User: The target is dihydroneopterin aldolase from Pseudomonadota: MAGHIGTIKMGRSLCQLITFVNKYAQNKAMPSTTKTDIVFIRDLIIEMSAGIYDHEKASNQRIIINITLDVECNAGKTISTINDVVSYEDITNTARQISLAKHYDLLEELAELLASACLENQRVHQVQIRIEKPDIITDVRTVGIEITRP

The starting nanobody, numbered sequentially like the target, is: QVQLVESGGGLVQAGGSLRLSCAASGATLGIISMTWFRQAPGKEREFVAAVRMRRGETTYLPSVKGRFTISRDNAKNTVYLQMSSLKPEDTAVYYCGGAFGKGATSEDDVVYWGQGTQVTVSS

Predicted structure:
């Protein structure tokens, strides 16, 4: 019989409360019992080559990338070096490198590569990637894809 | 811009050893895997060994497993291929590659290539 632990929605104290409740869990925890903080990149804009149409292959277009990382909680730990945290600067630079390295026929391919890169850091438990083509369809604010991994 | 520079190739007797190096420079943060391929004259390029740079997982062509060891030094952004018990069949140009994905066993997975280093194994 799976044990359940309560979810507490609180600001910066959430990791501490979830850690306490997880001590009493008997089975596989529900996602809501996470021990995570959030690291995020909002609206990274890249002029890049993407899409299957001839005009998309002929020139770059504006792509907007959003990355949200569920990372290992640092509550109760000494934080003394950059190696103790997940670097949003490193993730941003990695996202630029991957996005600019080649043409992507499908945004799904780019999203998978970005997610894989983020998950290489063992402190990252989950990543959400959203990729948008805001200029491709007239009279639409934006279109795109969003994935969560794992 | 990423540059991959191989070194350590040369002429060696069968049964001998060589250590290849591949130094990566430039925008290397996105490279998840470094890989070695080789190409003998008249043959297609074939996978030899790969390593996940952060996680350390390694993968080998079955015919070199036990004789070749791939390793990395993340502080230097360098990957090594220690080749032991070399055979004439190992004669080839060895290429270093960088990949964004963790499965760098196909040429199609490789985004950045070095220029290659010649390994010649004499009988």
């Amino acid at each position: 019989m799976a044990g359940h632990i309560g979810t507490i929605k609180m600001g910066r104290s959430l990791c501490q409360l979830i850690t306490f409740v997880n001590k009493y869990a008997q089975n596989k925890a529900m996602p809501s019992t996470t021990k995570t903080d959030i690291v995020f990149i909002r609206d990274l804009i890249i002029e890049m080559s993407a899409g299957i149409y001839d005009h998309e292959k002929a020139s770059n277009q504006r792509i907007i990338i959003n990355i949200t990382l569920d990372v290992e909680c640092n509550a109760g730990k000494t934080i003394s070096t950059i190696n103790d945290v997940v670097s949003y600067e490193d993730i941003t630079n990695t996202a630029r490198q991957i996005s600019l390295a080649k043409h992507y026929d499908l945004l799904e391919e780019l999203a998978e590569l970005l997610a894989s890169a983020c998950l290489e850091n063992q402190r990252v438990h989950q990543v959400q990637i959203r990729i948008e083509k805001p200029d491709i369809i007239t009279d639409v604010r934006t279109v795109g894809i969003e994935i969560t991994r794992p | 811009q990423v540059q991959l520079v191989e070194s350590g190739g040369g002429l060696v007797q069968a049964g001998g050893s060589l250590r290849l190096s591949c130094a990566a420079s430039g925008a290397t943060l996105g490279i998840i895997s470094m890989t070695w391929f080789r190409q003998a004259p008249g043959k297609e390029r074939e996978f030899v060994a790969a390593v996940r740079m952060r996680r350390g997982e390694t993968t080998y062509l079955p015919s070199v497993k036990g004789r070749f060891t791939i390793s990395r030094d993340n502080a230097k952004n360098t990957v090594y291929l220690q080749m032991s018990s070399l055979k004439p069949e190992d004669t080839a140009v060895y290429y270093c590659g960088g990949a964004f994905g963790k499965g760098a066993t196909s040429e199609d997975d490789v985004v950045y290539w070095g220029q290659g280093t010649q390994v010649t194994v004499s009988s």

Expert: Every structure and binding outcome discussed here is a computational prediction, not a measurement.

User: With the starting design as the reference, the first trial makes G30S, I32H, R55K and F100W. Binder Gly30 hydrogen-bonds to target Gln97, and binder Arg55 to the backbone of target Leu119. Binder Ile32 meets target Ser116, Ala117 and Glu120, while binder Phe100 covers target Gln97, Ile98, Ala101 and Leu113. Weaker or stronger?

Expert: Predicted to be far weaker, with no reliable binding pose. Polar histidine or bulky tryptophan may suit this partly hydrophobic surface poorly, but the four mutations cannot be separated.

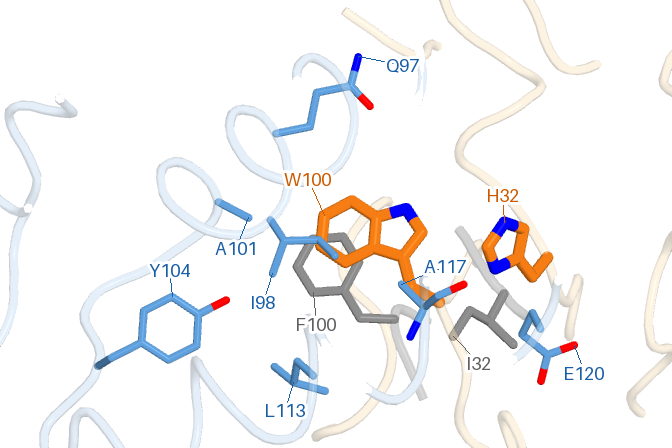
F100W and I32H, with old side chains gray and new ones orange, beside target Ile98, Leu113, Ala117 and Glu120 in blue. Throughout, dashed lines are the polar contacts of just the one model drawn; the text counts only contacts that most of the models share.

User: Next come G30S, I32M, R52K and V111S. Binder Arg52 in CDR2 forms a salt bridge with target Glu120, and Val111 in CDR3 grazes target Ala101. What would you expect these to do to binding, if anything?

Expert: Probably weaken it greatly, as the prediction finds no convincing complex. Lysine keeps the charge but lacks arginine's forked hydrogen-bonding group, which could matter at target Glu120. The other mutations may contribute.

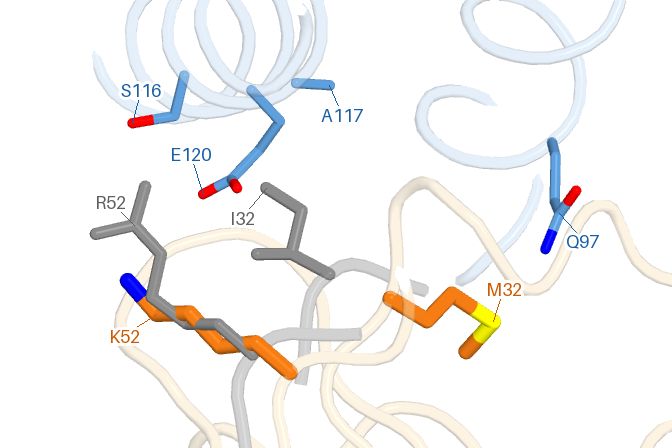
I32M and R52K near target Ser116, Ala117 and Glu120.

User: Binder Ile31 in CDR1 has no consistent target contact. Is the I31Y variant predicted to bind more strongly?

Expert: No, it is predicted to bind more weakly. The tyrosine reaches target Ile91, Thr94 and Ala117, but the binder shifts. Its Val111 settles against target Ala101, its Ile32 leaves target Ser116, and its Ala27 and Gly30 backbones lose their hydrogen bonds to target Gln97. Accommodating the ring seems to cost more than it gains.

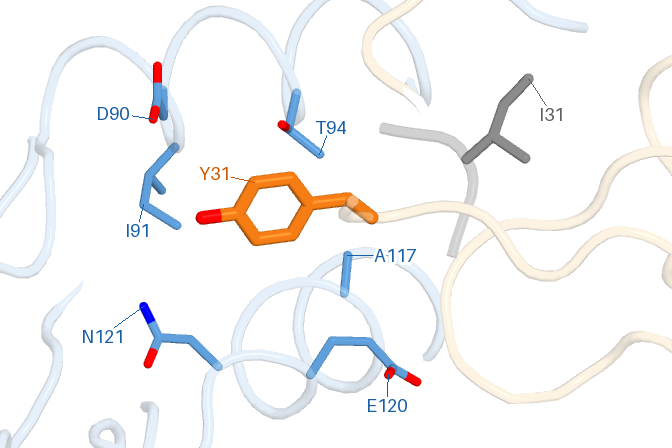
I31Y near target Ile91, Thr94 and Ala117, with the old binder overlaid on the new pose.

User: Binder Leu29 in CDR1 rests against target Asp90, and Phe100 in CDR3 against the patch around target Ile98 and Leu113. Is the binder improved by L29I with F100Y?

Expert: It appears not; predicted binding worsens sharply, and the pose becomes uncertain. Tyrosine might bury a hydroxyl among nonpolar side chains, or isoleucine's branching near the backbone might disturb CDR1.

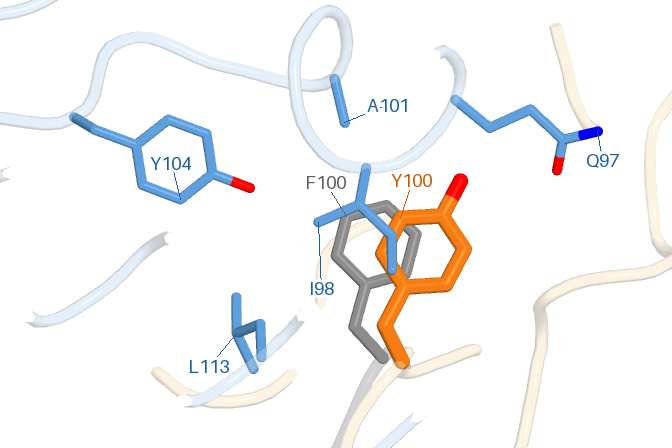
F100Y among target Gln97, Ile98, Ala101 and Leu113.

User: Binder Arg54 in CDR2 lies against target Glu120. Does R54N, together with F100W at the hydrophobic patch, represent an improvement?

Expert: No, a large predicted regression, without a dependable pose. Both tryptophan variants fare badly, consistent with crowding, but this one also removes a positive charge beside an acidic target residue.

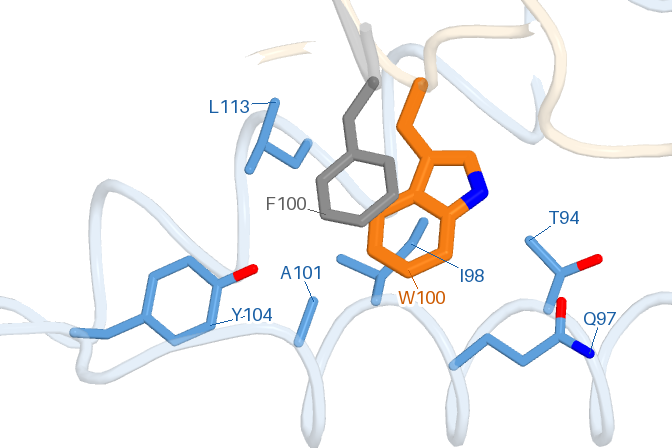
F100W beside target Thr94, Ile98, Ala101 and Leu113.

User: Weaker or stronger: the binder with L29F and R54W, replacing side chains that touch target Asp90 and Glu120, respectively?

Expert: Far weaker in the prediction, which cannot place the binder with confidence. Large aromatic rings may be poor partners for these acidic spots, though either mutation could be responsible.

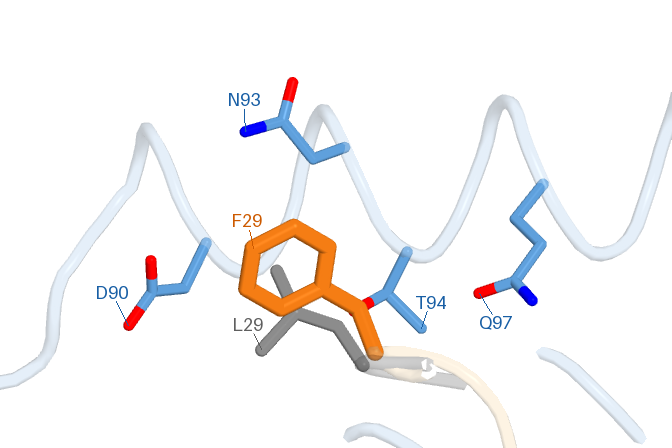
L29F near target Asp90, Asn93, Thr94 and Gln97.

User: Binder Thr28 in CDR1 makes no lasting contact, while binder Arg52 pairs with target Glu120. What would you expect from T28N with R52N?

Expert: Probably much weaker binding, with no clear pose predicted. Asparagine is short and neutral, so it cannot replace the salt bridge. That is a plausible cause, although T28N may also hurt.

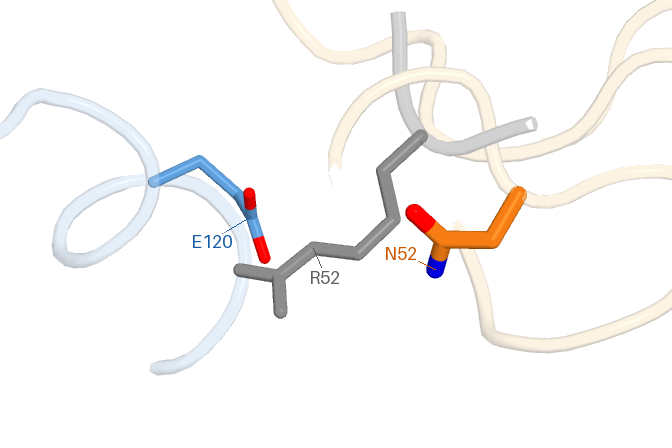
R52N and target Glu120.

User: Binder Ile32 touches target Ser116, Ala117 and Glu120, and binder Phe100 touches target Gln97, Ile98, Ala101 and Leu113. Is the variant with I32L and F100L predicted to bind more strongly?

Expert: Yes, it is predicted to bind more strongly, and it becomes the reference. Binder Leu32 keeps target Ala117 and Glu120, and binder Leu100 keeps target Ala101 and Leu113. The backbone hydrogen bond to target Gln97 passes from binder Ala27 to Thr28, and binder Tyr112 loses its own bond there. Binder Leu29 gains target Asn93 and Thr94. A smaller hydrophobe at 100 may let CDR1 settle better along the helix, but neither mutation is isolated.

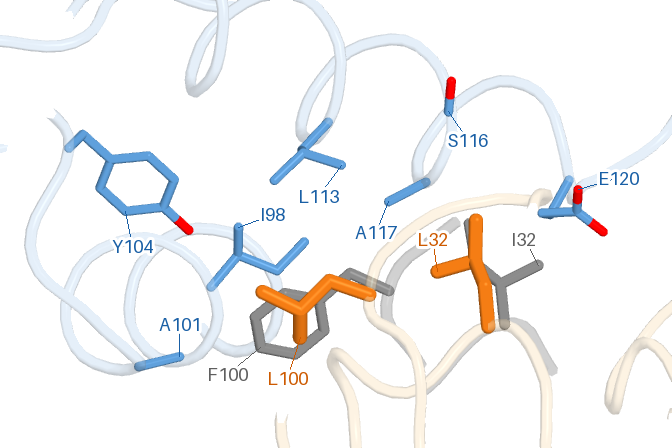
F100L and I32L near target Ala101, Leu113, Ala117 and Glu120.

User: Binder Arg55 now hydrogen-bonds to the backbones of target Leu119 and Glu120 and forms a salt bridge with the latter. Is the binder improved by R55T with L100F, which restores the ring beside target Leu113?

Expert: It appears not; computed binding worsens greatly, leaving no trustworthy pose. The starting design accommodates phenylalanine, so suspicion falls partly on threonine, probably too short to make arginine's bonds.

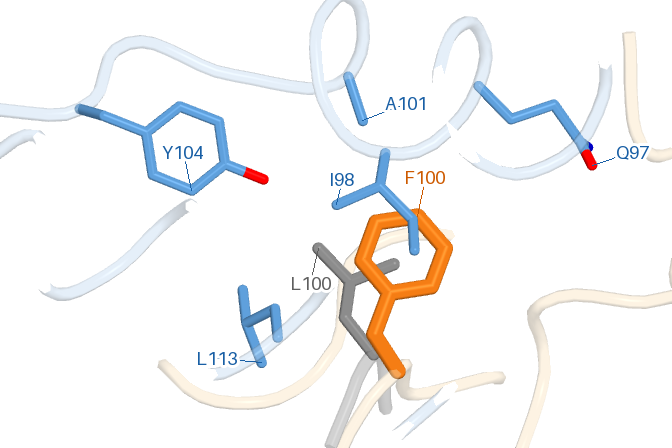
L100F among target Gln97, Ile98, Ala101 and Leu113.

User: Binder Leu32 sits against target Ala117 and Glu120, and Lys102 in CDR3 skims target Ser116 and Glu120. Does L32V with K102P represent an improvement?

Expert: No; predicted binding is about the same, so the reference stays. Both new residues keep their predecessors' contacts. Binder Leu100 gains target Ile98 while binder Arg55 loses its salt bridge, changes that may offset each other.

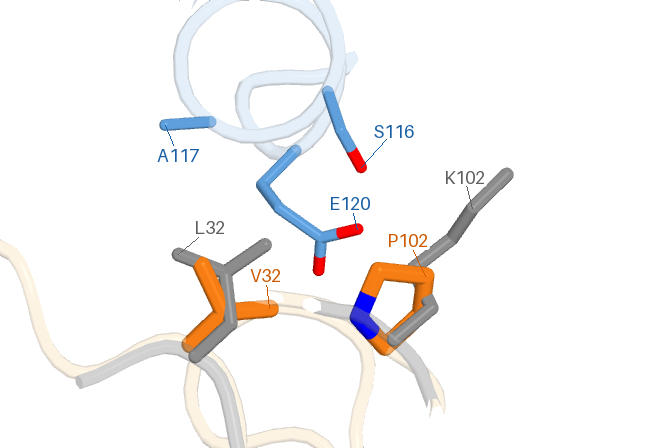
L32V and K102P beside target Ser116, Ala117 and Glu120.

User: Binder Ala27 in CDR1 contacts target Gln97, and Tyr112 in CDR3 just brushes target Ala101. Weaker or stronger: the binder with A27L and Y112K?

Expert: Predicted to be much weaker, with no settled pose. Leucine might crowd target Gln97, or losing the tyrosine might unsettle CDR3.

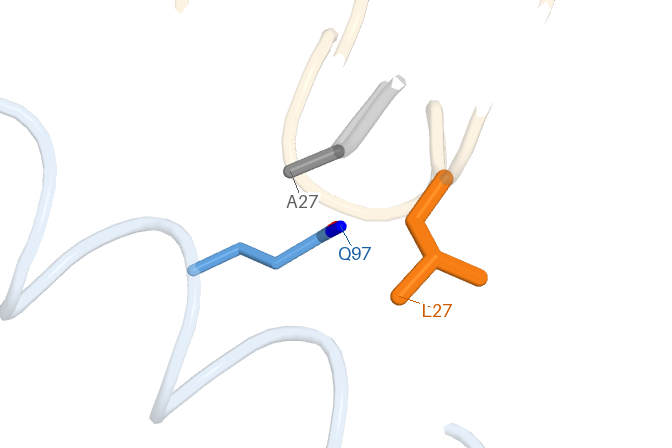
A27L and target Gln97.

User: The backbone of binder Thr28 bonds to target Gln97, binder Arg52 and Arg54 engage target Glu120, and binder Val111 scarcely reaches target Ala101. What would you expect T28K, R52S, R54K and V111I to do?

Expert: Probably weaken binding greatly; no credible complex is predicted. Serine cannot form the salt bridge, and every trial replacing binder Arg52 fares badly, though always alongside other mutations.

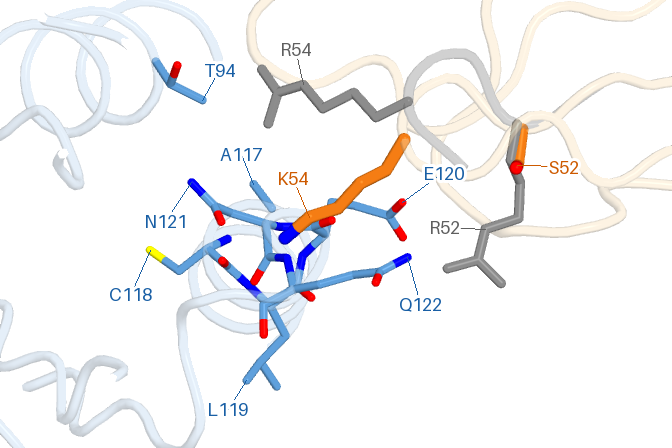
R54K and R52S near target Thr94, Glu120 and Asn121, with the variant overlaid on the earlier pose.

User: Binder Lys102 only lightly touches target Ser116 and Glu120. Is the variant with K102P alone predicted to bind more strongly?

Expert: Yes, modelled binding is stronger, and this becomes the reference. The proline nestles against target Ser116, and its ring may also stiffen CDR3 in a useful shape. This suggests that L32V cancels the benefit when the two are paired.

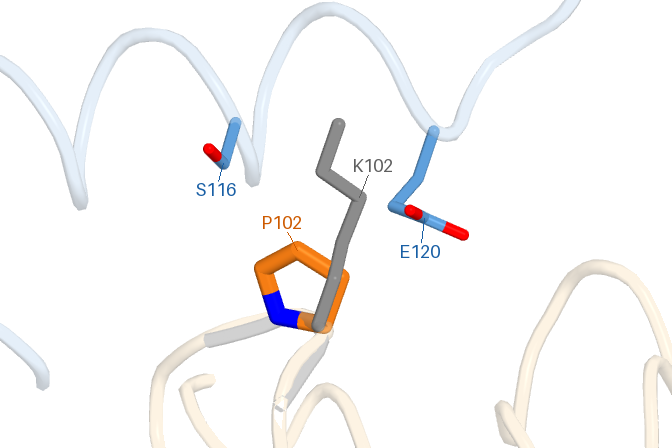
K102P beside target Ser116 and Glu120.

User: Binder Leu29 now contacts target Asn93 and Gln97, and binder Gly30 grazes target Thr94, Gln97 and Ile98. Binder Ile31 has no steady partner, while binder Leu32 meets target Ser116, Ala117 and Glu120. Is the binder improved by L29M, G30A, I31L and L32I?

Expert: It appears so in the prediction, and all four enter the reference. Binder Met29 adds target Asp90 and keeps a backbone hydrogen bond to target Gln97. Binder Ala30 also bonds to that glutamine through its backbone, and both it and binder Ile32 press against target Ile98. Binder Leu31 still lacks a partner. Elsewhere, binder Arg54 gains a hydrogen bond to target Thr94, and binder Leu100 reaches target Lys102. CDR1 seems to fit more snugly, though no single mutation can take the credit.

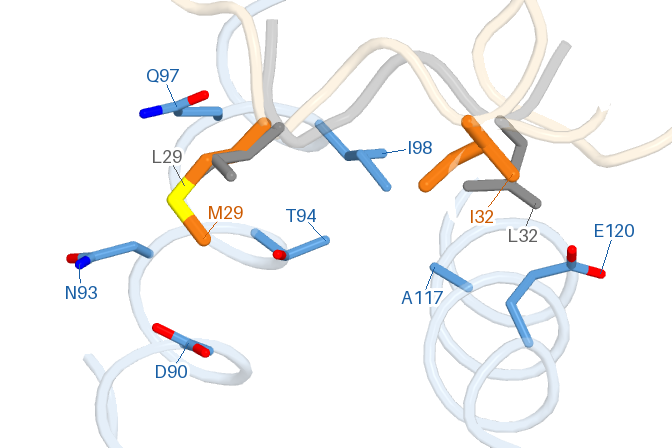
L29M and L32I near target Asp90, Gln97, Ile98 and Ala117.

User: Binder Leu100 contacts target Ala101, Lys102 and Leu113, and binder Pro102 contacts target Ser116. Binder Thr28 and Tyr112 make only glancing contact. Do T28I, L100G, P102S and Y112W represent an improvement?

Expert: No, a large computed regression, with the pose unresolved. Glycine removes a hydrophobic side chain and, together with the loss of proline, probably loosens CDR3.

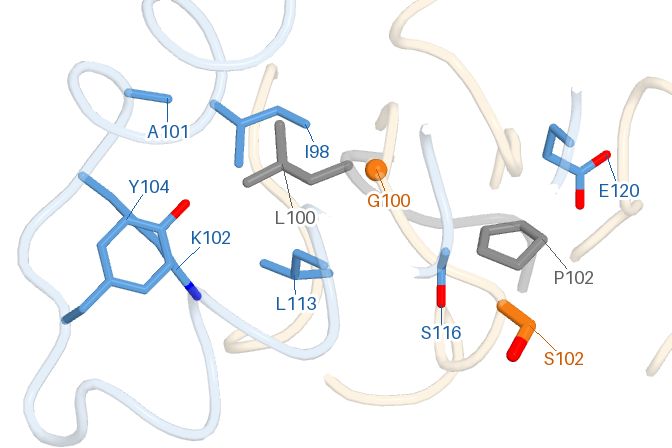
L100G and P102S near target Ala101, Leu113 and Ser116.

User: Binder Arg54 bonds to target Thr94 and lies against target Glu120, while binder Leu100 occupies the hydrophobic patch. Weaker or stronger: the binder with R54D and L100T?

Expert: Far weaker by prediction, with no reliable placement. Aspartate may be repelled by target Glu120, and small, polar threonine may cover the patch poorly.

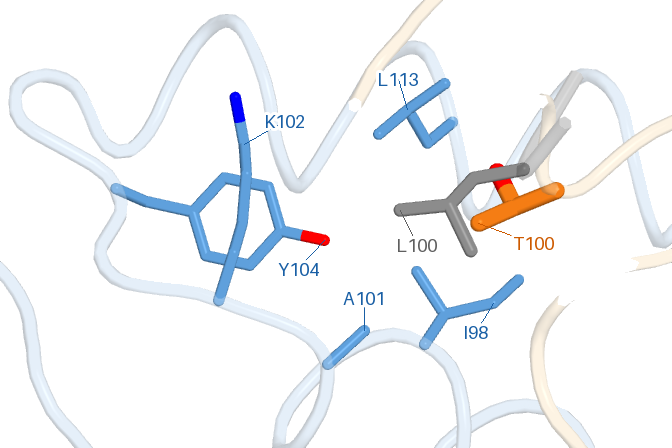
L100T among target Ile98, Ala101, Lys102 and Leu113.

User: Binder Thr28 brushes target Gln97, and Gly101 in CDR3 brushes target Leu113. What would you expect T28N with G101Q to do, if anything?

Expert: Probably weaken binding greatly, according to the prediction. Binder Asn28 gains hydrogen bonds to target Asn93 and Gln97, while binder Gln101 still only grazes target Leu113. Binder Ala30, Arg54 and Leu100 gain contacts, but binder Ala27 loses target Gln97, and binder Met29 loses target Asp90 and Asn93. These mixed changes do not explain so large a drop.

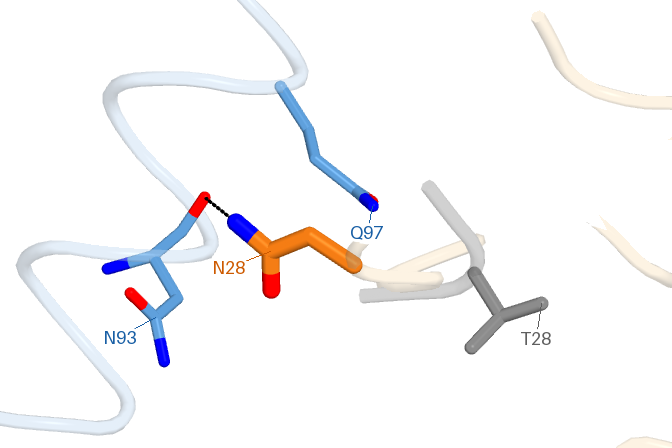
T28N near target Asn93 and Gln97, with the old binder overlaid on the new pose.

User: Which design is best overall?

Expert: The reference carrying L29M, G30A, I31L, F100L and K102P, with position 32 back to isoleucine. It has a confidently modelled interface and is predicted to bind far better than the start: QVQLVESGGGLVQAGGSLRLSCAASGATMALISMTWFRQAPGKEREFVAAVRMRRGETTYLPSVKGRFTISRDNAKNTVYLQMSSLKPEDTAVYYCGGALGPGATSEDDVVYWGQGTQVTVSS

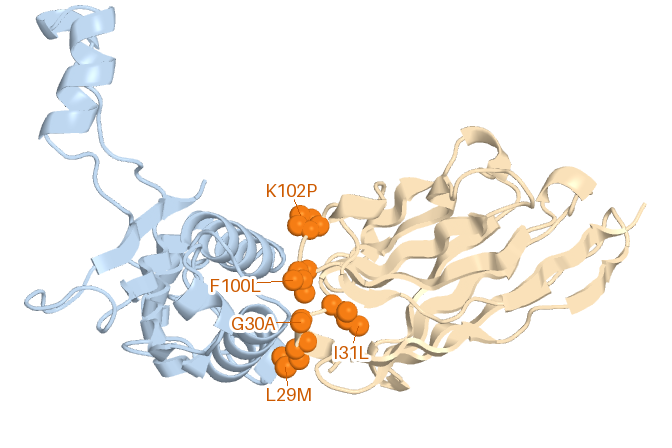
The whole final complex, with the target pale blue, the binder pale orange and side chains that differ from the start as orange spheres.

User: What does this target want from a binder?

Expert: The predictions favor modest nonpolar side chains against its helices. In CDR1, that means Met29 and Ala30, whose backbones bond to target Gln97, and Ile32 against target Ile98 and Ala117. In CDR3, it means Leu100 against target Ala101 and Leu113, and Pro102 against target Ser116, the only gain traced to a single mutation.

They also favor keeping the CDR2 arginines around target Glu120: binder Arg52 for the salt bridge, Arg54 for its bond to target Thr94, and Arg55 for its bonds to the target backbone.

They disfavor tyrosine at binder position 31, despite its added contacts. Less certainly, since these mutations come in combinations, they disfavor replacing those arginines, putting tryptophan, tyrosine, threonine or glycine at 100, and enlarging binder Ala27 or Gly101.